# Antibody mutations against a bacterial HicB family protein

The target is a bacterial HicB family protein.

Target sequence: MMRYRGYEARVEPDPRAGILHGEVVGIRDVITFQAESADQIEQAFHDSVDYYLGFCRRRGEHPETPGQ

Starting antibody Fv, numbered sequentially along each chain: VH: QVQLVQSGAEVKKPGASVKVSCKASGYTFTLIYMHWVRQAPGQGLEWMGTINPHFGDANYAQKFQGRVSMTRDTSTSTVYMELSSLRYEDTAVYYCARNLPLQVSSFILLHPGALDYWGQGTLVTVSS VL: QSVLTQPASVSGSPGQSITISCTGTSSDVRILNRLSWYQQHPGKAPKLMIYEVNERSSGVSSRFSGSKSGNTASLTISGLQAEDEADYYCFSSPGRNVYVFGGGTKLTVL

Co-folded model of the target and the binder:
Amino acid sequence: MMRYRGYEARVEPDPRAGILHGEVVGIRDVITFQAESADQIEQAFHDSVDYYLGFCRRRGEHPETPGQ
Amino acid sequence: QVQLVQSGAEVKKPGASVKVSCKASGYTFTLIYMHWVRQAPGQGLEWMGTINPHFGDANYAQKFQGRVSMTRDTSTSTVYMELSSLRYEDTAVYYCARNLPLQVSSFILLHPGALDYWGQGTLVTVSS
Amino acid sequence: QSVLTQPASVSGSPGQSITISCTGTSSDVRILNRLSWYQQHPGKAPKLMIYEVNERSSGVSSRFSGSKSGNTASLTISGLQAEDEADYYCFSSPGRNVYVFGGGTKLTVL
Repeated sequence: MMRYRGYEARVEPDPRAGILHGEVVGIRDVITFQAESADQIEQAFHDSVDYYLGFCRRRGEHPETPGQ
Repeated sequence: QVQLVQSGAEVKKPGASVKVSCKASGYTFTLIYMHWVRQAPGQGLEWMGTINPHFGDANYAQKFQGRVSMTRDTSTSTVYMELSSLRYEDTAVYYCARNLPLQVSSFILLHPGALDYWGQGTLVTVSS
Repeated sequence: QSVLTQPASVSGSPGQSITISCTGTSSDVRILNRLSWYQQHPGKAPKLMIYEVNERSSGVSSRFSGSKSGNTASLTISGLQAEDEADYYCFSSPGRNVYVFGGGTKLTVL
């Protein structure tokens, strides 16, 4: 599993498309991402967590953390 | 354009099983969670469960745990809902519906509880 | 678990504003953060009207608006029209991988 800023993502190949599929785990919102390489999928994960935290801040919400 | 097309109406006897299909088109099937919702005649909407179409894992409403199975076939972009041990009160219209996606750069955020496209519904009638 | 409670019916006259409430438990107000509203006419699939409490779905009239206060979300319809007569449902997630509809509200336009 990838980890970034206290969040985790599961990633595996998408056999139909020959690309990588990822998903952030452990929160109510669902964040999915795809990329062609390990570097690109890791960047997509980091971008998604940064966006999620900013989204919560703009709405005045406390971000959900895994295990809460 | 997004489209969800469901299988046709079914008539079943009590104790039987029914399997309803929902074929998705017009978007990347594996990125968007699919939900199943039913509505008995004259009643409100009832959430049954959701499936992650990429990983295939599903989560069911407690009421249906043990009787419902949600699966998918990524090669045909189709999800399935199977309800077993049917009772008269399972007579309902069964809908598939997808999560509203927000495309942000290289990822998608799905808003939990936002269902933007719905199938046409499948009437399942349980009668003797 | 949290339950979403709606009034069974509301009514209004053409041109009026009406509000439909959806009340959750006070123990976890986060249930309301992603609450959505659906309109359903007889014999048709539900239509997403509002998501994330106050965001209008594409193509939905600005006469529809959403808000929340405390543990209650509200759908407000201004300039009430005959075609607004329908059933309305709120929907949200009380926990991870769990979802629930409110009981529904029949809107009658008199």

All structures and binding changes here are computed predictions, not measurements.

## The light-chain loops and the edges of the site

Trial 1 mutates light-chain arginine 34 to tyrosine. The arginine forms salt bridges with target Asp29 and Glu61 and packs against Phe55, near the like-charged Arg59. The predicted interface is about as good as the starting one, which remains the current lead. Tyrosine packs against target Arg28 and hydrogen-bonds to Asp29, perhaps offsetting the lost bridges.

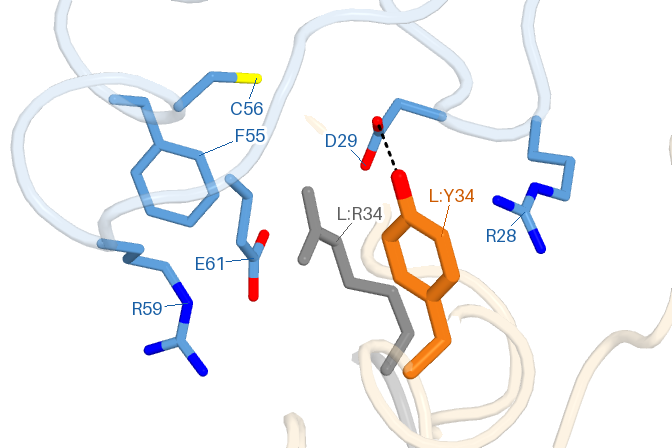
Light-chain arginine 34 to tyrosine near target Arg28, Asp29 and Glu61, with the old side chain gray, the new one orange and the target blue. Only one of the repeated predictions is pictured each time, with dashes for its possible hydrogen bonds; the text goes by what most predictions agree on, which may be fewer bonds.

Trial 2 combines heavy-chain leucine 31 to valine with light-chain valine 53 to threonine. The leucine rests on target His21 and Gln34, while the valine grazes Arg59. For predicted binding, the pair is inconsequential. Both replacements keep those contacts.

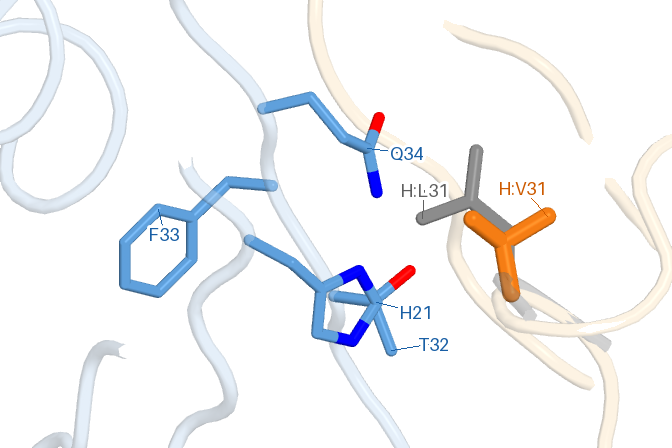
Heavy-chain leucine 31 to valine, beside target His21 and Gln34.

## CDR-H3 and the surrounding loops

Trial 3 changes heavy-chain leucine 110 to phenylalanine and light-chain arginine 96 to tryptophan. The leucine pairs its backbone with target Val30, and the arginine lies along target residues 26 to 28. The variant is predicted to bind tighter and becomes the current lead. Phe110 reaches target Asp29, Ile31, Tyr51 and Phe55, while Trp96 covers Gly26 and Ile27. Filling a largely hydrophobic patch may help, as may removing a positive charge beside target Arg28.

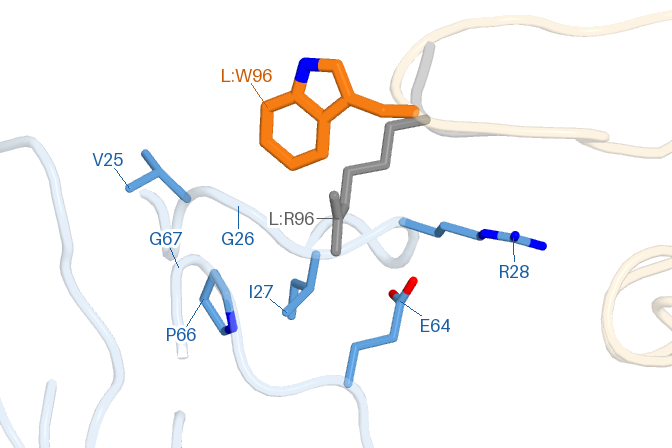
Light-chain arginine 96 to tryptophan, beside target Gly26, Ile27 and Arg28.

Trial 4 mutates heavy-chain phenylalanine 55 to glutamine, heavy-chain histidine 111 to lysine and light-chain isoleucine 31 to tyrosine. The phenylalanine packs against target Arg10, Glu12 and His21. The histidine hydrogen-bonds to Thr32 and pairs backbones with Val30, and the isoleucine brushes Arg28. The modelled interface is far worse than the current lead's. Gln55 hydrogen-bonds to target Glu12 but leaves His21, Lys111 loses both of the histidine's bonds, and Tyr31 makes no lasting contact. Loosened strand pairing is one plausible cause.

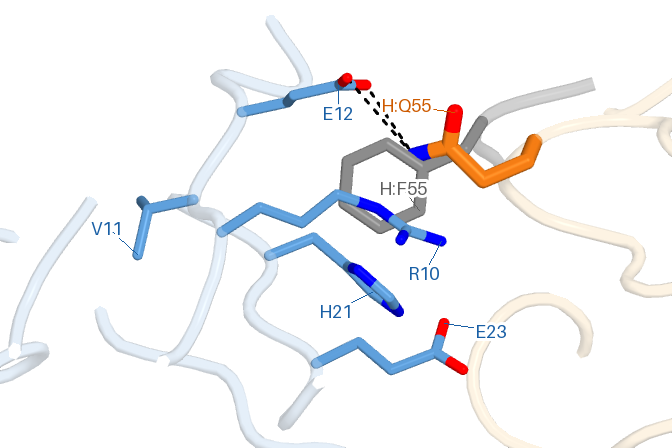
Heavy-chain phenylalanine 55 to glutamine, beside target Arg10, Glu12 and His21.

Trial 5 makes two heavy-chain mutations, phenylalanine 55 to threonine and phenylalanine 110 to valine, replacing the rings on the target's Arg10 strand and Ile31 patch. For predicted binding, this is harmful. Thr55 hardly reaches the target, Val110 keeps only Ile31 and Tyr51, and heavy-chain Asp57 loses its salt bridge to target Arg10. The smaller side chains probably leave too much uncovered.

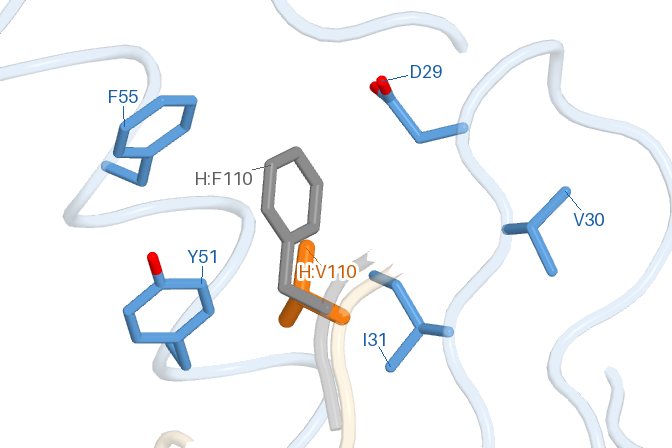
Heavy-chain phenylalanine 110 to valine, beside target Ile31, Tyr51 and Phe55.

Trial 6 pairs heavy-chain histidine 111 to tryptophan with light-chain arginine 34 to phenylalanine. The old residues hold target Val30 and Thr32, and Asp29 and Glu61, respectively. The variant is expected to bind much more weakly. Trp111 only grazes target Val30 and Phe34 has no stable partner, so the lost hydrogen bonds and salt bridges apparently go uncompensated.

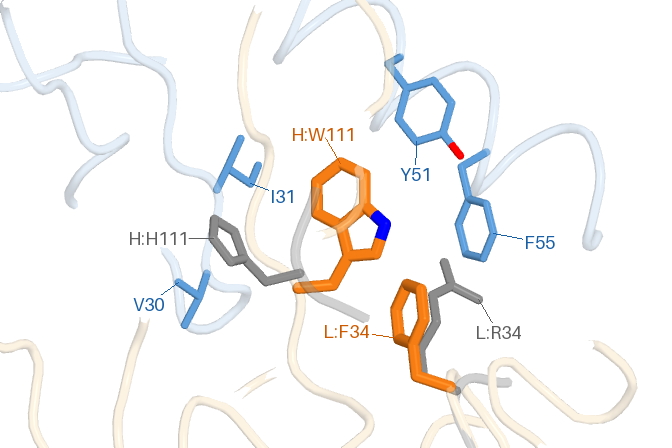
Light-chain arginine 34 to phenylalanine and heavy-chain histidine 111 to tryptophan near target Val30 and Phe55, with the old binder overlaid on the new pose.

Trial 7 changes light-chain asparagine 33 to proline, proline 94 to leucine and tyrosine 99 to histidine. The asparagine contacts target Glu61 and makes a backbone hydrogen bond to Arg59, while the others skim Arg28 and Val30. The computed interface is far poorer. None of the replacements holds a contact, and the bond from heavy-chain His111 to target Thr32 disappears. Adding one proline and removing another may reshape the loops.

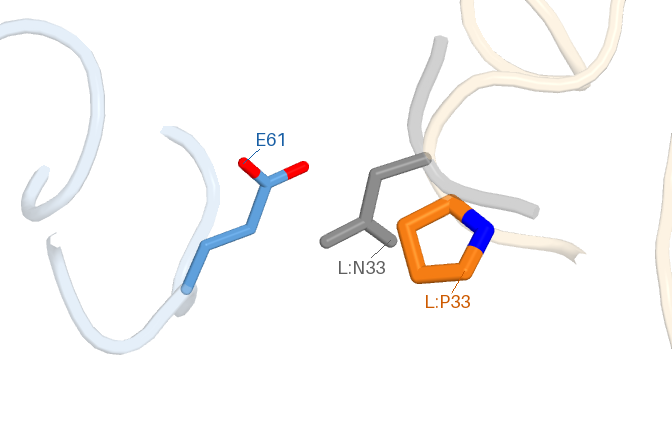
Light-chain asparagine 33 to proline, near target Glu61.

Trial 8 mutates heavy-chain phenylalanine 55 to tyrosine, isoleucine 108 to lysine and phenylalanine 110 to tryptophan. The isoleucine packs against target Asp47 and Ser48, and the rings sit as before trial 5. Together, the mutations are predicted to be very harmful. Tyr55 keeps its contacts, Lys108 bridges to target Asp47 but leaves Ser48, and Trp110 trades Asp29 and Tyr51 for Tyr52. These shifts do not readily explain so large a loss.

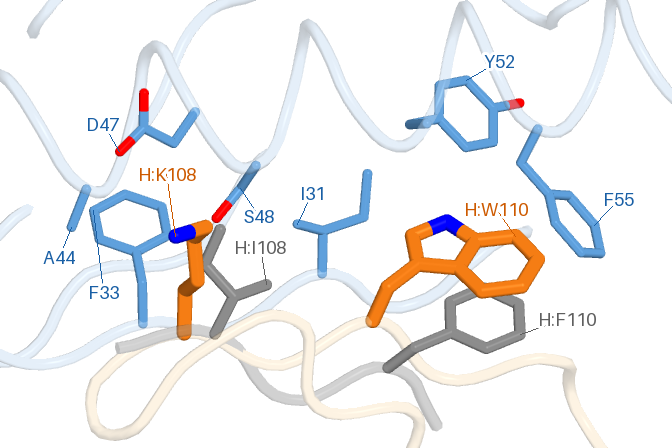
Heavy-chain phenylalanine 110 to tryptophan and isoleucine 108 to lysine, near target Ile31, Asp47, Tyr52 and Phe55.

## Around target Arg28 and Arg59

Trial 9 changes light-chain serine 93 to asparagine, where the serine only brushes target Arg28. The variant is predicted to bind tighter and becomes the current lead. Asn93 itself still makes little contact, but target Arg28 gains packing from light-chain Arg30 and a hydrogen bond from the Pro94 backbone. The benefit may be indirect, through loop positioning.

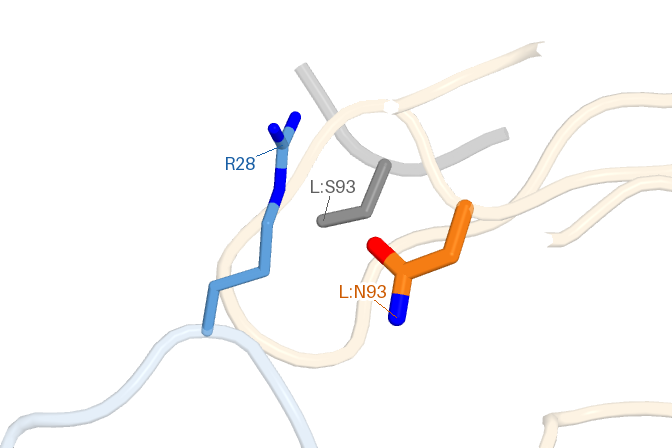
Light-chain serine 93 to asparagine, beside target Arg28.

Trial 10 combines heavy-chain phenylalanine 107 to tyrosine with light-chain aspartate 28 to isoleucine. The ring packs against target Ala35 and Ala44, and the aspartate bridges to Arg28. The modelled interface is about equal to the current lead's. Tyr107 retains only its backbone pairing with target Gln34, and Ile28 disengages. Why these losses cost so little is unclear.

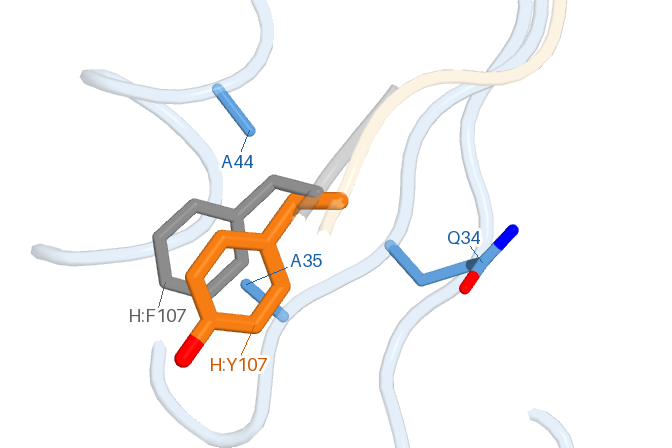
Heavy-chain phenylalanine 107 to tyrosine, beside target Gln34, Ala35 and Ala44.

Trial 11 mutates light-chain glutamate 52 to aspartate, shortening an acid that bridges to target Arg59. For predicted binding, this is harmful. The bridge disappears, as does one between light-chain Arg30 and target Glu64. Aspartate has the same charge but probably lacks the reach.

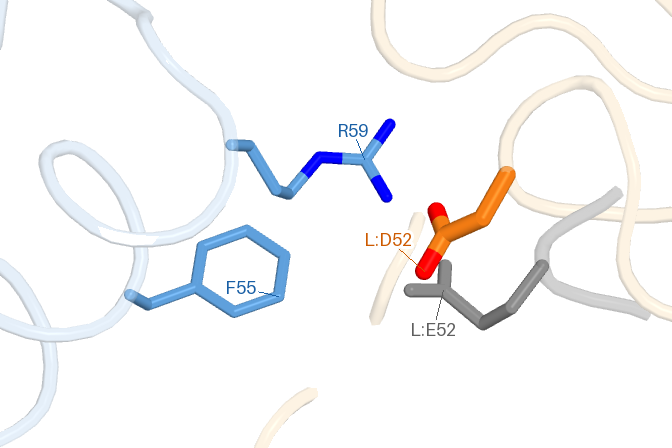
Light-chain glutamate 52 to aspartate, near target Phe55 and Arg59.

## The aromatic contacts and their neighbors

Trial 12 changes heavy-chain leucine 31 to isoleucine and light-chain tryptophan 96 to phenylalanine. The leucine touches target His21 and Gln34, and the tryptophan now spans Gly26, Ile27, Arg28 and Glu64. Variant and current lead are expected to bind about equally. Ile31 keeps target His21 and Phe96 keeps Gly26 and Ile27, suggesting that the smaller ring covers what matters.

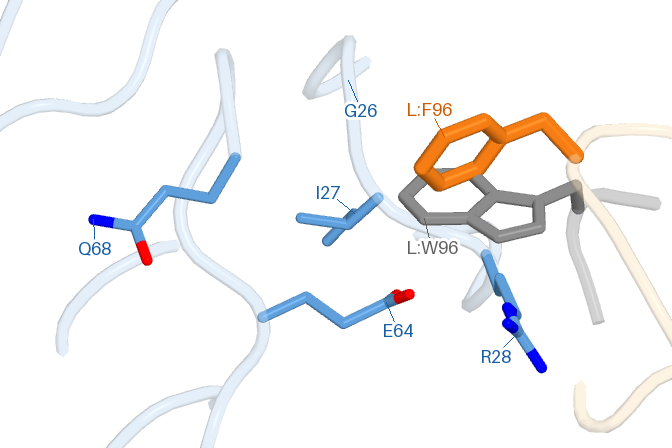
Light-chain tryptophan 96 to phenylalanine, beside target Gly26 and Ile27.

Trial 13 mutates heavy-chain histidine 54 to phenylalanine, heavy-chain phenylalanine 107 to tyrosine and light-chain asparagine 33 to tyrosine. The histidine touches target Glu12, Asp14 and His21, the phenylalanine Gln34, Ala35 and Ala44, and the asparagine Arg59 and Glu61. The predicted interface improves, making this the current lead. Phe54 packs against target Glu12 and His21, Tyr107 hydrogen-bonds to Asp47, and light-chain Tyr33 lies on Glu61 and bonds to the His62 backbone. The new hydroxyls may help, but no mutation is isolated, and Tyr107 lacks that bond in trial 10.

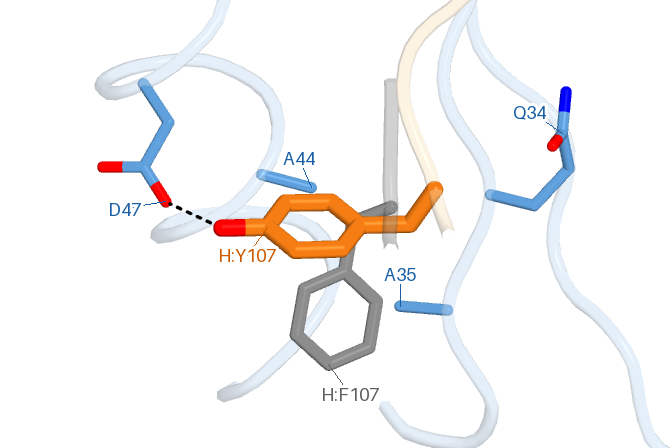
Heavy-chain phenylalanine 107 to tyrosine, beside target Gln34, Ala44 and Asp47.

Trial 14 returns to light-chain arginine 34 to tyrosine, with the arginine still bridging to target Asp29 and Glu61. This time the mutation is predicted to harm binding. Tyrosine again hydrogen-bonds to target Asp29, and packs against Arg28 and Phe55. The contacts leave the difference from trial 1 unexplained, though the salt bridges may matter more in the altered surroundings.

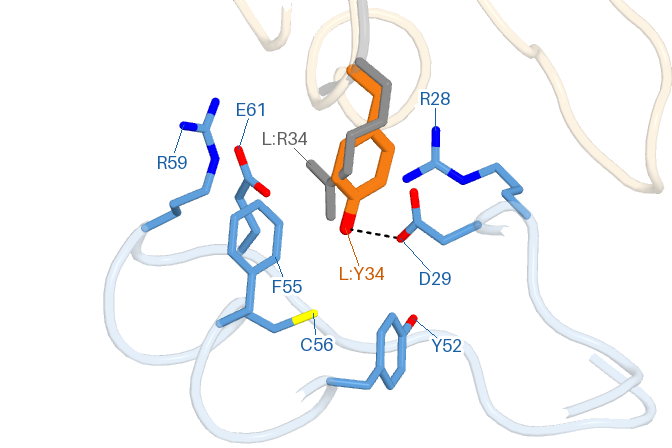
Light-chain arginine 34 to tyrosine, near target Asp29, Phe55 and Glu61.

Trial 15 changes heavy-chain phenylalanine 54 to valine, tyrosine 107 to asparagine and phenylalanine 110 to glycine. These rings cover target Glu12 and His21, Ala44 and Asp47, and the Ile31 patch, respectively. The variant is expected to bind more weakly. Val54 keeps only target His21, Asn107 only Gln34, and Gly110 merely grazes Val30. Reduced packing is a likely cause, along with light-chain Glu52 losing its bridge to target Arg59.

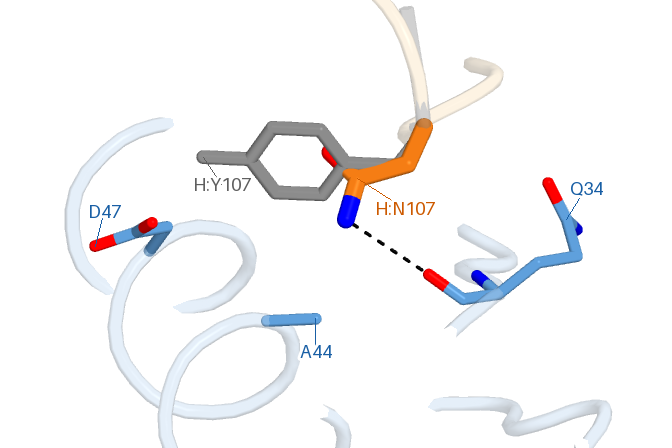
Heavy-chain tyrosine 107 to asparagine, near target Gln34, Ala44 and Asp47.

Trial 16 mutates heavy-chain phenylalanine 55 to proline and leucine 109 to asparagine. The ring rests on target Arg10, Glu12 and His21, and the leucine pairs backbones with Thr32. The computed interface is far worse. Asn109 preserves the pairing, but Pro55 touches only target Glu12. Proline may distort CDR-H2, and asparagine may suit CDR-H3 poorly.

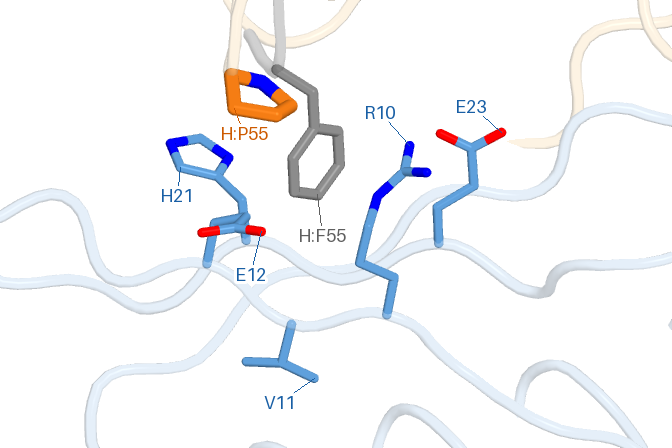
Heavy-chain phenylalanine 55 to proline, beside target Arg10, Glu12 and His21.

Trial 17 changes light-chain proline 94 to aspartate, where the backbone hydrogen-bonds to target Arg28. For predicted binding, this is inconsequential, and the current lead stays. Asp94 hardly touches target Arg28, so the opposite charges yield no salt bridge.

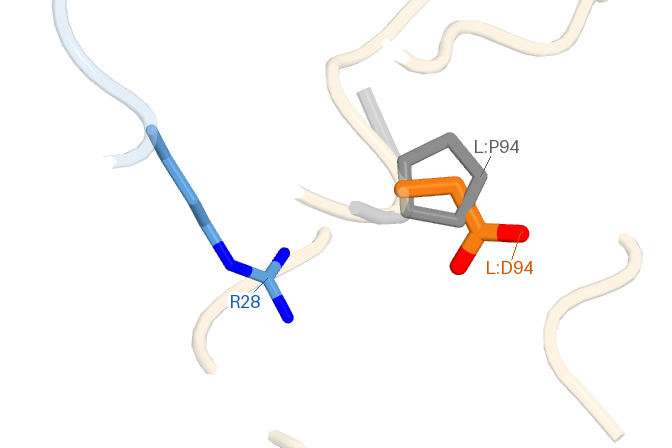
Light-chain proline 94 to aspartate, near target Arg28.

## The whole interface

The best design comes from trial 13 and is confidently modelled, with predicted binding far better than at the start. It carries heavy-chain Phe54, Tyr107 and Phe110 and light-chain Tyr33, Asn93 and Trp96.

Final sequence: VH: QVQLVQSGAEVKKPGASVKVSCKASGYTFTLIYMHWVRQAPGQGLEWMGTINPFFGDANYAQKFQGRVSMTRDTSTSTVYMELSSLRYEDTAVYYCARNLPLQVSSYILFHPGALDYWGQGTLVTVSS VL: QSVLTQPASVSGSPGQSITISCTGTSSDVRILYRLSWYQQHPGKAPKLMIYEVNERSSGVSSRFSGSKSGNTASLTISGLQAEDEADYYCFSNPGWNVYVFGGGTKLTVL

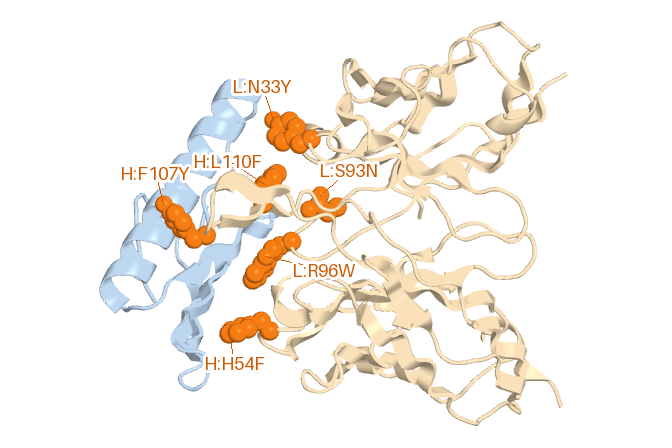
The final complex, with the target pale blue, the antibody pale orange and the mutated side chains as orange spheres.

The predictions favor a CDR-H3 that pairs its backbone with target Val30, Thr32 and Gln34. On the heavy chain, they favor His111 bonding to target Thr32, Phe110 filling the Ile31, Tyr51 and Phe55 patch, and aromatic rings at 54, 55 and 107. Much of this evidence comes from combined mutations.

On the light chain, they favor Arg34 between target Asp29 and Glu61, a full-length glutamate at 52 for Arg59, Asn93 beside Arg28, and an aromatic residue at 96 over Gly26 and Ile27, with Tyr33 fitting against Glu61. Heavy-chain position 31 tolerates similar aliphatic residues.

The modelled outcomes argue against shrinking heavy-chain Phe55 or Phe110, replacing His111, putting prolines into contact loops, or assuming that a mutation tolerated in one design stays harmless in the next.